# Tuning a minibinder against a DUF86 protein

The target is a bacterial DUF86 domain-containing protein. Its site is a helical surface where charged side chains lie among nonpolar patches.

Target sequence: MDRDIVQAKLESLRRCVERIADKTPSSADRLAHDPDLQDIIALNLQRAVQLCVDLAAHVIADTSSKAPSTMADNFAILQEANVITPALAERMMKAVGFRNIAVHSYQTIDWNIVYQICTRHLNDFRQFAKAIAQQLAKH

Starting binder, 74 residues: SNLTPEEQSRVRKARYRKMTARELIREIIYKARLIDYLLDVLKHEGPNSRQTAEMIQQQAAEVIDLIEVLKEKV

The two are predicted to dock like this:
């Protein structure tokens, strides 16, 4: 596992999460009616999910012979290896679903769902990052 | 591990003594960045923060040992 690349990605993930927290408005309605906040939050959520997939791939290459066939497979493999809990794996797979919508179908984004991610599930990224940090501490 | 913290520290320092000062400094920086990251995690955790605090404590103990060995080389 390339520790420097993994650390840089963890720091990028922290910056994405901080940006989302800083820009999350006081209500879902404000998010639904502010295209500038929509763009900032969607971009940083998309980046956060991609960084988590990349981080998972680094750990998988170090700890398993399995090759993920989809982005979501990365989290299933980490769960099977007991790197993350089943509950966290499930939430990370749902985040991949959002990232795919944000990349491919931006006009169909439900901003009420995005607001729930930003206010209720942002810590899932931090808990995922903690699991990766635990793998780094072993090396 | 069945080793005491003191025994673990002795084993680590024996390994660190084989490293150059430049390599020791790099390890200290790497662990300091990891501690910084774990502190951010800790700041946002609720009642489950004990494990994160223990992870930070372990990294800090390793940094102390790295610095002790670095001091022997300067």
């Amino acid at each position: 596992m390339d520790r420097d690349i993994v650390q840089a990605k963890l720091e990028s993930l922290r910056r994405c999460v901080e940006r989302i927290a800083d820009k999350t408005p006081s209500s879902a309605d404000r998010l639904a009616h502010d295209p500038d906040l929509q763009d900032i939050i969607a971009l940083n959520l998309q980046r956060a999910v991609q960084l988590c997939v990349d981080l998972a791939a680094h750990v998988i290459a170090d700890t398993s012979s399995k090759a993920p066939s989809t982005m979501a497979d990365n989290f299933a493999i980490l769960q099977e290896a007991n790197v993350i809990t089943p509950a966290l794996a499930e939430r990370m797979m749902k985040a991949v679903g959002f990232r795919n919508i944000a990349v491919h179908s931006y006009q169909t984004i439900d901003w009420n769902i995005v607001y729930q991610i930003c206010t209720r599930h942002l810590n899932d990224f931090r808990q995922f990052a903690k699991a990766i940090a635990q793998q780094l501490a072993k090396h | 591990s069945n080793l005491t913290p003191e025994e673990q520290s002795r084993v680590r320092k024996a390994r660190y003594r084989k490293m150059t000062a430049r390599e020791l400094i790099r390890e200290i920086i790497y662990k300091a960045r990891l501690i910084d990251y774990l502190l951010d995690v800790l700041k946002h955790e609720g009642p489950n923060s004990r494990q994160t605090a223990e992870m930070i404590q372990q990294q800090a103990a390793e940094v102390i040992d790295l610095i002790e060995v670095l001091k022997e080389k300067v």

All structures and outcomes here are computed, and none comes from a measurement. Each step mutates the template, meaning the best binder design so far, and is judged against it.

## Step 1: V41Q

Problem: Binder Val41, in helix 2, rests against target Lys130. What happens with glutamine?

Solution: The mutation underperforms badly in silico and is dropped. No reliable pose emerges, though a longer, polar side chain may fit poorly here.

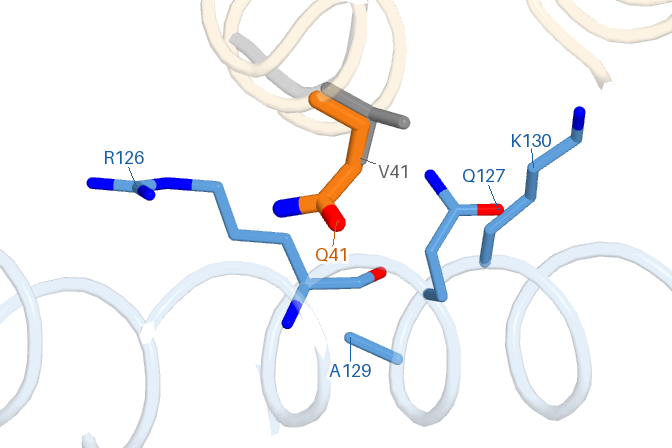
V41Q overlaid on the template's pose, with the old side chain gray, the new one orange, and target Arg126, Gln127, Ala129 and Lys130 blue. Dashes in these pictures mark polar contacts in a single prediction; only those that persist from model to model count as bonds in the text.

## Step 2: T52E

Problem: Binder Thr52, in helix 3, hydrogen-bonds to target Lys130. How does glutamate fare?

Solution: The modelled interaction gets much weaker, so threonine stays. Glu52 forms a salt bridge with the lysine, but binder Gln51 and Met55 lose their contacts with it, and binder Leu34 leaves target Ala133. The larger residue probably displaces its neighbours.

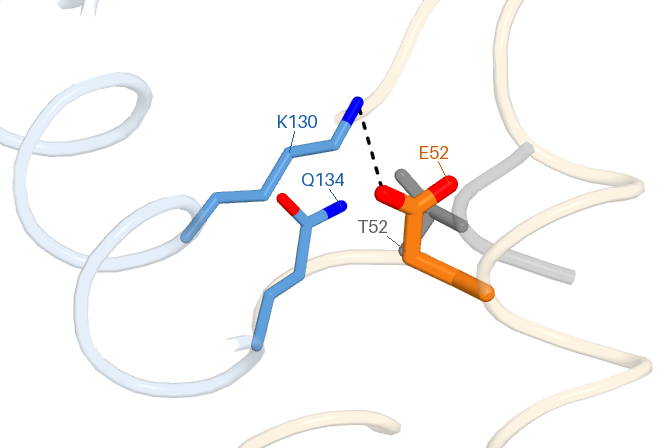
T52E beside target Lys130 and Gln134.

## Step 3: D40W

Problem: Binder Asp40, in helix 2, touches target Arg14 and lies near the similarly charged Glu18. What does tryptophan do?

Solution: It comes out far ahead in the prediction and joins the template. Trp40 lies against target Arg14, Val17, Glu18 and Arg126 and hydrogen-bonds to Glu18. Broad packing and relief of repulsion likely outweigh contacts lost by binder Arg33 and His44.

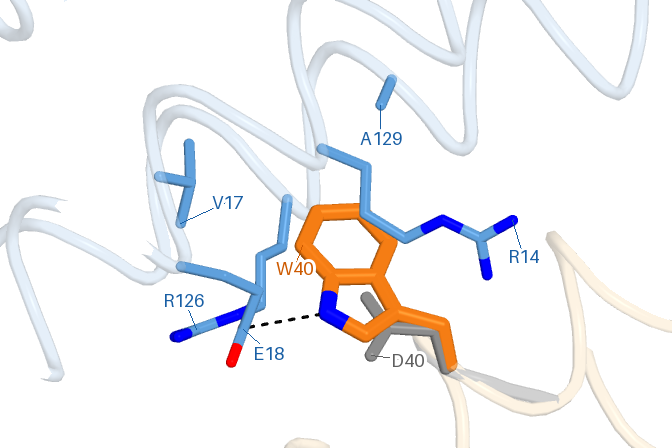
D40W with target Arg14, Val17, Glu18 and Arg126.

## Step 4: D36L+Y37R+E45W

Problem: In binder helix 2, Asp36 pairs with target Arg14, while Tyr37 touches target Leu10, Glu11, Arg14 and Ala129. The binder's loop residue Glu45 bonds to target Gln127 and Lys130. What if all three change?

Solution: The variant falls far behind in the prediction and is discarded. It has no dependable pose. Removing two salt bridges may contribute, but the mutations cannot be separated.

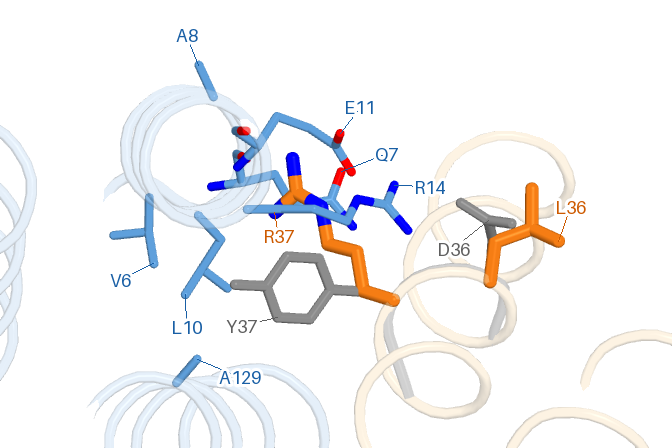
D36L+Y37R overlaid on the template's pose, near target Leu10, Glu11 and Arg14.

## Step 5: L34V

Problem: Binder Leu34, in helix 2, meets target Ala133, Leu136 and Ala137. How does valine compare?

Solution: It is predicted to diminish binding, so leucine remains. Val34 reaches only Leu136. Valine's branching near the backbone may suit this helical position poorly.

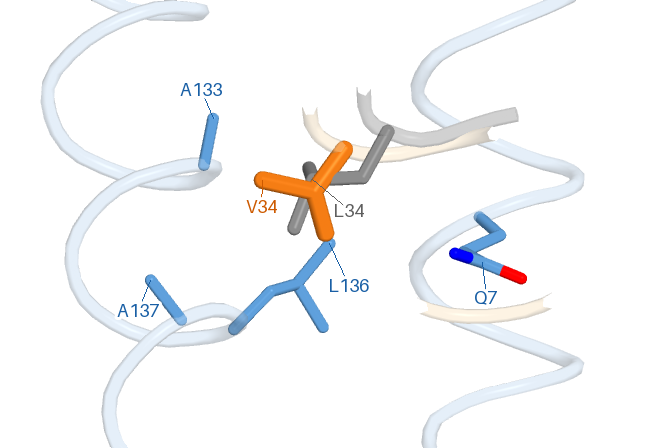
L34V facing target Ala133, Leu136 and Ala137.

## Step 6: Y30F

Problem: Binder Tyr30, in helix 2, contacts target Arg3 and Gln7 and hydrogen-bonds to the backbone of target Leu136. What follows from removing its hydroxyl?

Solution: The modelled interaction gets stronger, and Y30F is carried forward. Phe30 keeps the other contacts and packs against Leu136, suggesting that this spot prefers a nonpolar ring tip.

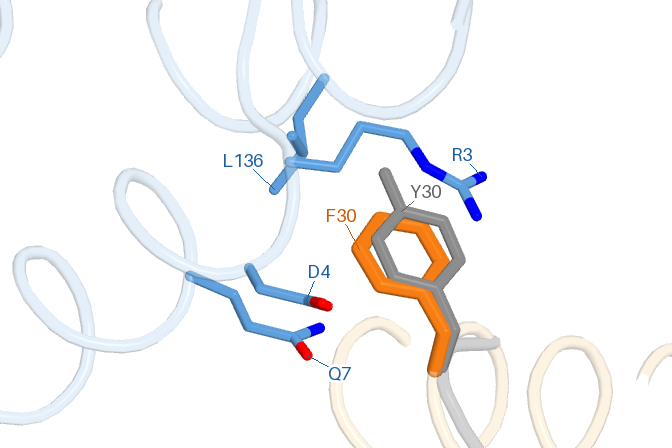
Y30F among target Arg3, Gln7 and Leu136.

## Step 7: W40H+M55Q+Q59V

Problem: Binder Trp40 covers the patch around target Val17. In helix 3, Met55 lies on target Lys130 and Gln134, and Gln59 grazes target Ala137. How does this combination perform?

Solution: It underperforms heavily in silico, leaving the template unchanged. His40 contacts only target Arg14, Gln55 just brushes methionine's former partners, and Val59 has no lasting contact. Lost packing is the likely shared cause.

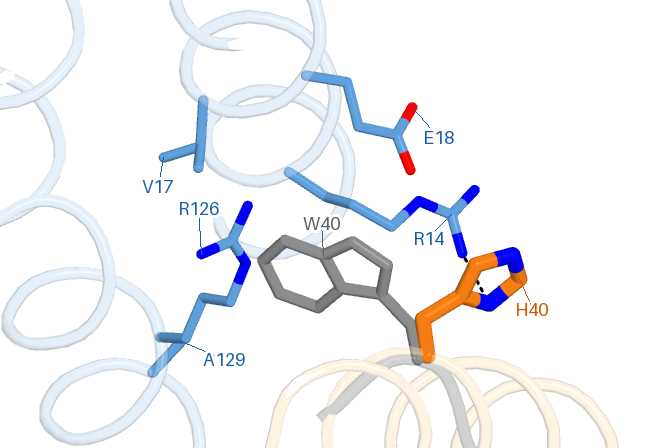
W40H with target Arg14, Val17, Glu18 and Arg126.

## Step 8: T4S

Problem: Binder Thr4 sits in a loop without persistent target contact. What does serine change?

Solution: The prediction is about the same, and threonine stays. Ser4 also lacks a partner, which probably explains the tie.

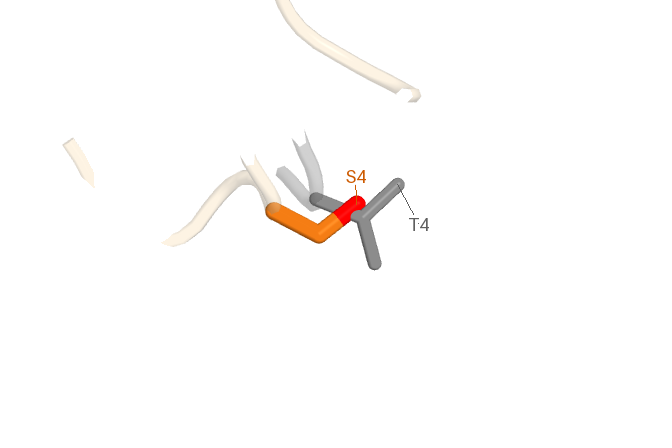
T4S, with no target residue near enough to draw.

## Step 9: Y37L+Q51E+V63I

Problem: Binder Tyr37 supplements its packing with a hydrogen bond to the backbone of target Leu10. In helix 3, Gln51 hydrogen-bonds to target Lys130, while binder Val63 has no stable target contact. What is the joint effect?

Solution: The variant outperforms the template in silico and replaces it. Leu37 touches only Leu10, Glu51 forms a salt bridge with Lys130, and Ile63 remains uninvolved. Binder Arg33 also regains a salt bridge with target Glu11. The charge pairs may help, but no mutation earns individual credit.

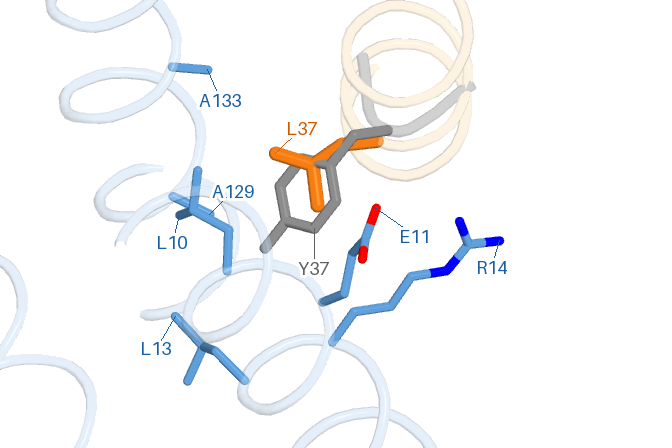
Y37L near target Leu10, Glu11, Arg14 and Ala129.

## Step 10: R26K

Problem: Binder Arg26, in helix 2, forms a salt bridge with target Asp4. How does lysine compare?

Solution: Predicted binding hardly moves, and arginine is retained. Lys26 holds no steady contact, so the bridge seems to contribute little.

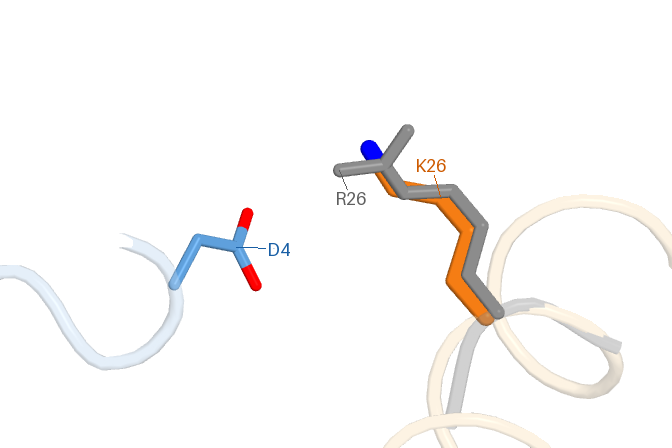
R26K near target Asp4.

## Step 11: T52S

Problem: Binder Thr52 still hydrogen-bonds to target Lys130. What happens without its methyl group?

Solution: The designs come out roughly level in silico, and the template stands. Ser52 preserves the bond, suggesting that a small hydroxyl side chain suffices.

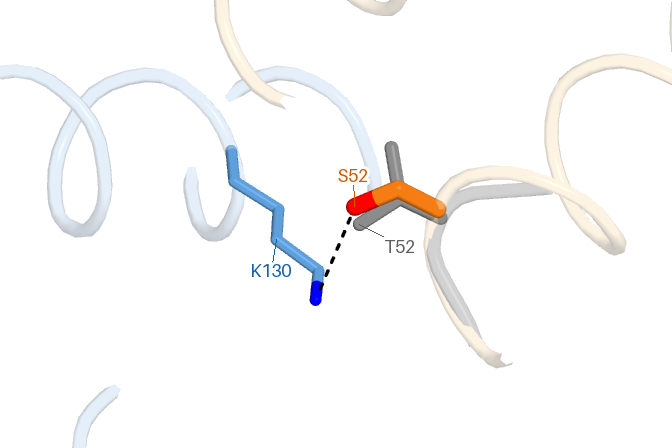
T52S beside target Lys130.

## Step 12: E45D+E51R+Q59D

Problem: Binder Glu45 and Glu51 both pair with target Lys130, and binder Gln59 skims target Ala137. What does rearranging these charges do?

Solution: The modelled interaction gets weaker, and the set is dropped. Asp45 keeps its bonds, Arg51 scarcely reaches the target, and Asp59 finds no partner. Placing a positive charge near the lysine is a plausible cause, though it is not tested alone.

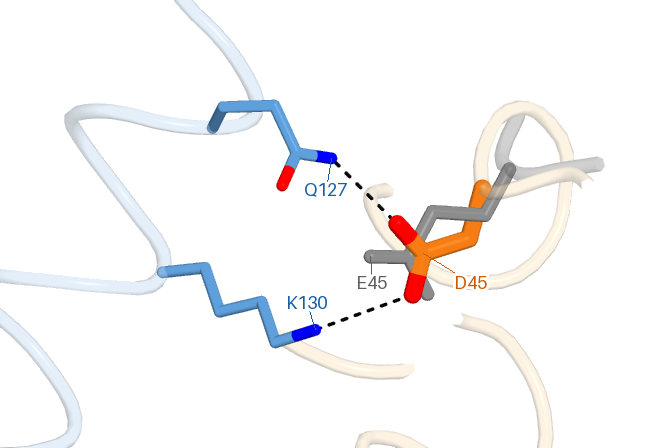
E45D with target Gln127 and Lys130.

## Step 13: L37Y+W40D+E51Q

Problem: Binder Leu37, Trp40 and Glu51 engage target Leu10, the Val17 patch and Lys130, respectively. What if their starting residues return?

Solution: The reversal is predicted to diminish binding sharply and is not kept. Tyr37 packs more widely, but Gln51 gives up the salt bridge and Asp40 again sits near target Glu18. Step 3 suggests that position 40 explains much of the loss.

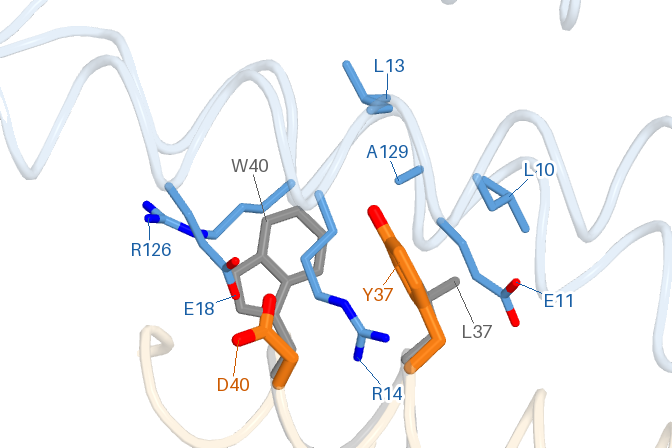
L37Y+W40D with target Leu10, Arg14, Glu18 and Arg126.

## Step 14: R26Q

Problem: Binder Arg26 pairs with target Asp4. How does a neutral glutamine fare?

Solution: The modelled interaction is essentially unchanged, so the template stays. Gln26 makes no lasting contact, again implying a dispensable salt bridge.

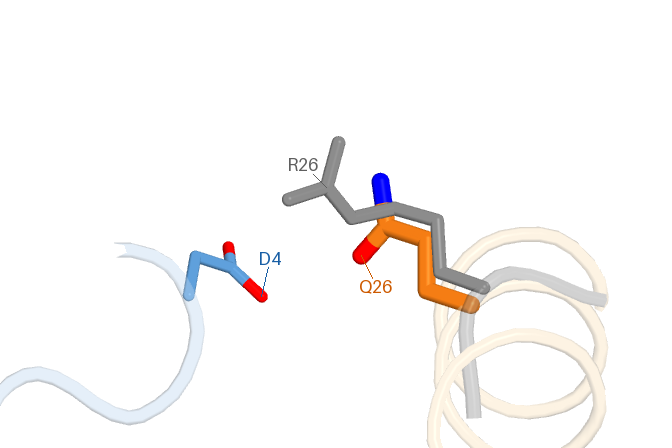
R26Q near target Asp4.

## Step 15: V41Q

Problem: Binder Val41, now next to Trp40, still touches target Lys130. What does glutamine do in this setting?

Solution: It comes out far behind in the prediction, and valine remains. Gln41 touches the lysine and hydrogen-bonds to the backbone of target Arg126. However, binder Glu45 loses target Gln127 and binder Met55 leaves the lysine, possibly through crowding.

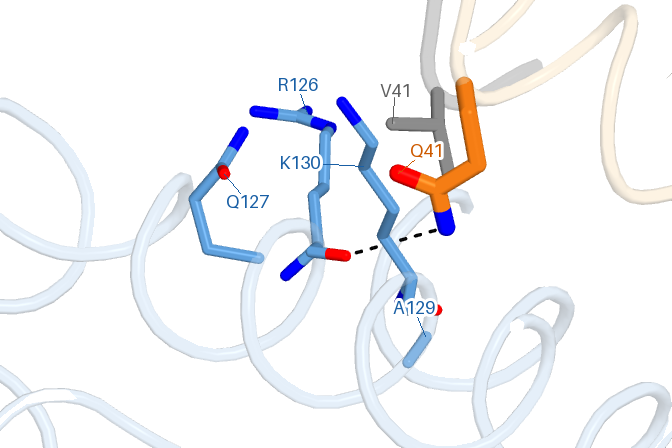
V41Q among target Arg126, Gln127 and Lys130.

## Step 16: L37R

Problem: Binder Leu37 sits against target Leu10. What happens with arginine?

Solution: The mutation underperforms by a wide margin in silico and is set aside. With no trustworthy pose, contacts cannot explain this, but burying a charge against leucine would likely be costly.

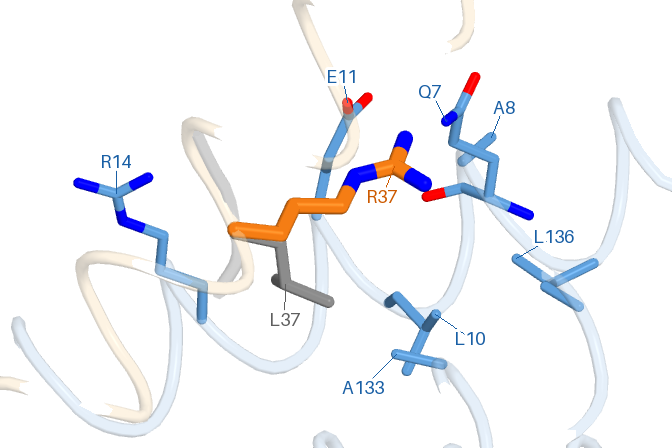
L37R overlaid on the template's pose, near target Leu10, Glu11 and Arg14.

## Step 17: L34S

Problem: Binder Leu34 touches target Ala133 and Ala137. How does serine perform?

Solution: Predicted binding is about equal, and leucine is kept. Ser34 trades that packing for a hydrogen bond to target Gln7, perhaps a compensation that valine could not offer.

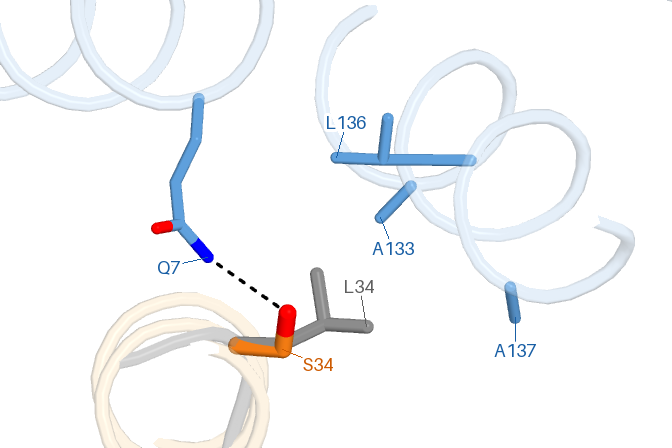
L34S with target Gln7, Ala133 and Ala137.

## The resulting design

The best design carries Y30F+Y37L+D40W+Q51E+V63I, from steps 3, 6 and 9. It far outperforms the start in silico, and its interface is predicted with confidence.

Final sequence: SNLTPEEQSRVRKARYRKMTARELIREIIFKARLIDLLLWVLKHEGPNSRETAEMIQQQAAEIIDLIEVLKEKV

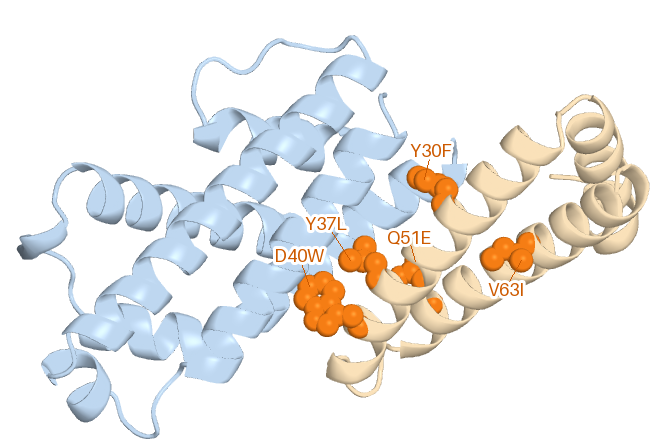
The final complex, with the target pale blue, the binder pale orange and side chains that differ from the start as orange spheres.

## What this target wants

The predictions favor a binder whose helix 2 presents a large aromatic at position 40, with tryptophan covering target Arg14, Val17, Glu18 and Arg126. They prefer phenylalanine to tyrosine at position 30 and a compact valine at 41. Leucine suits position 37, although its gain comes only alongside other mutations. Position 34 accepts leucine or serine.

Around target Lys130, the favored arrangement has acidic residues at binder positions 45 and 51, a small hydroxyl side chain at 52 and methionine at 55. Binder Glu27, Arg33 and Asp36 add salt bridges whose individual value is untested, while positions 4 and 26 tolerate the mutations tried.

The predictions disfavor aspartate at 40, arginine at 37, valine at 34, glutamine at 41 and glutamate at 52. The last two suggest that a new bond is a poor trade when it costs neighbouring residues their contacts.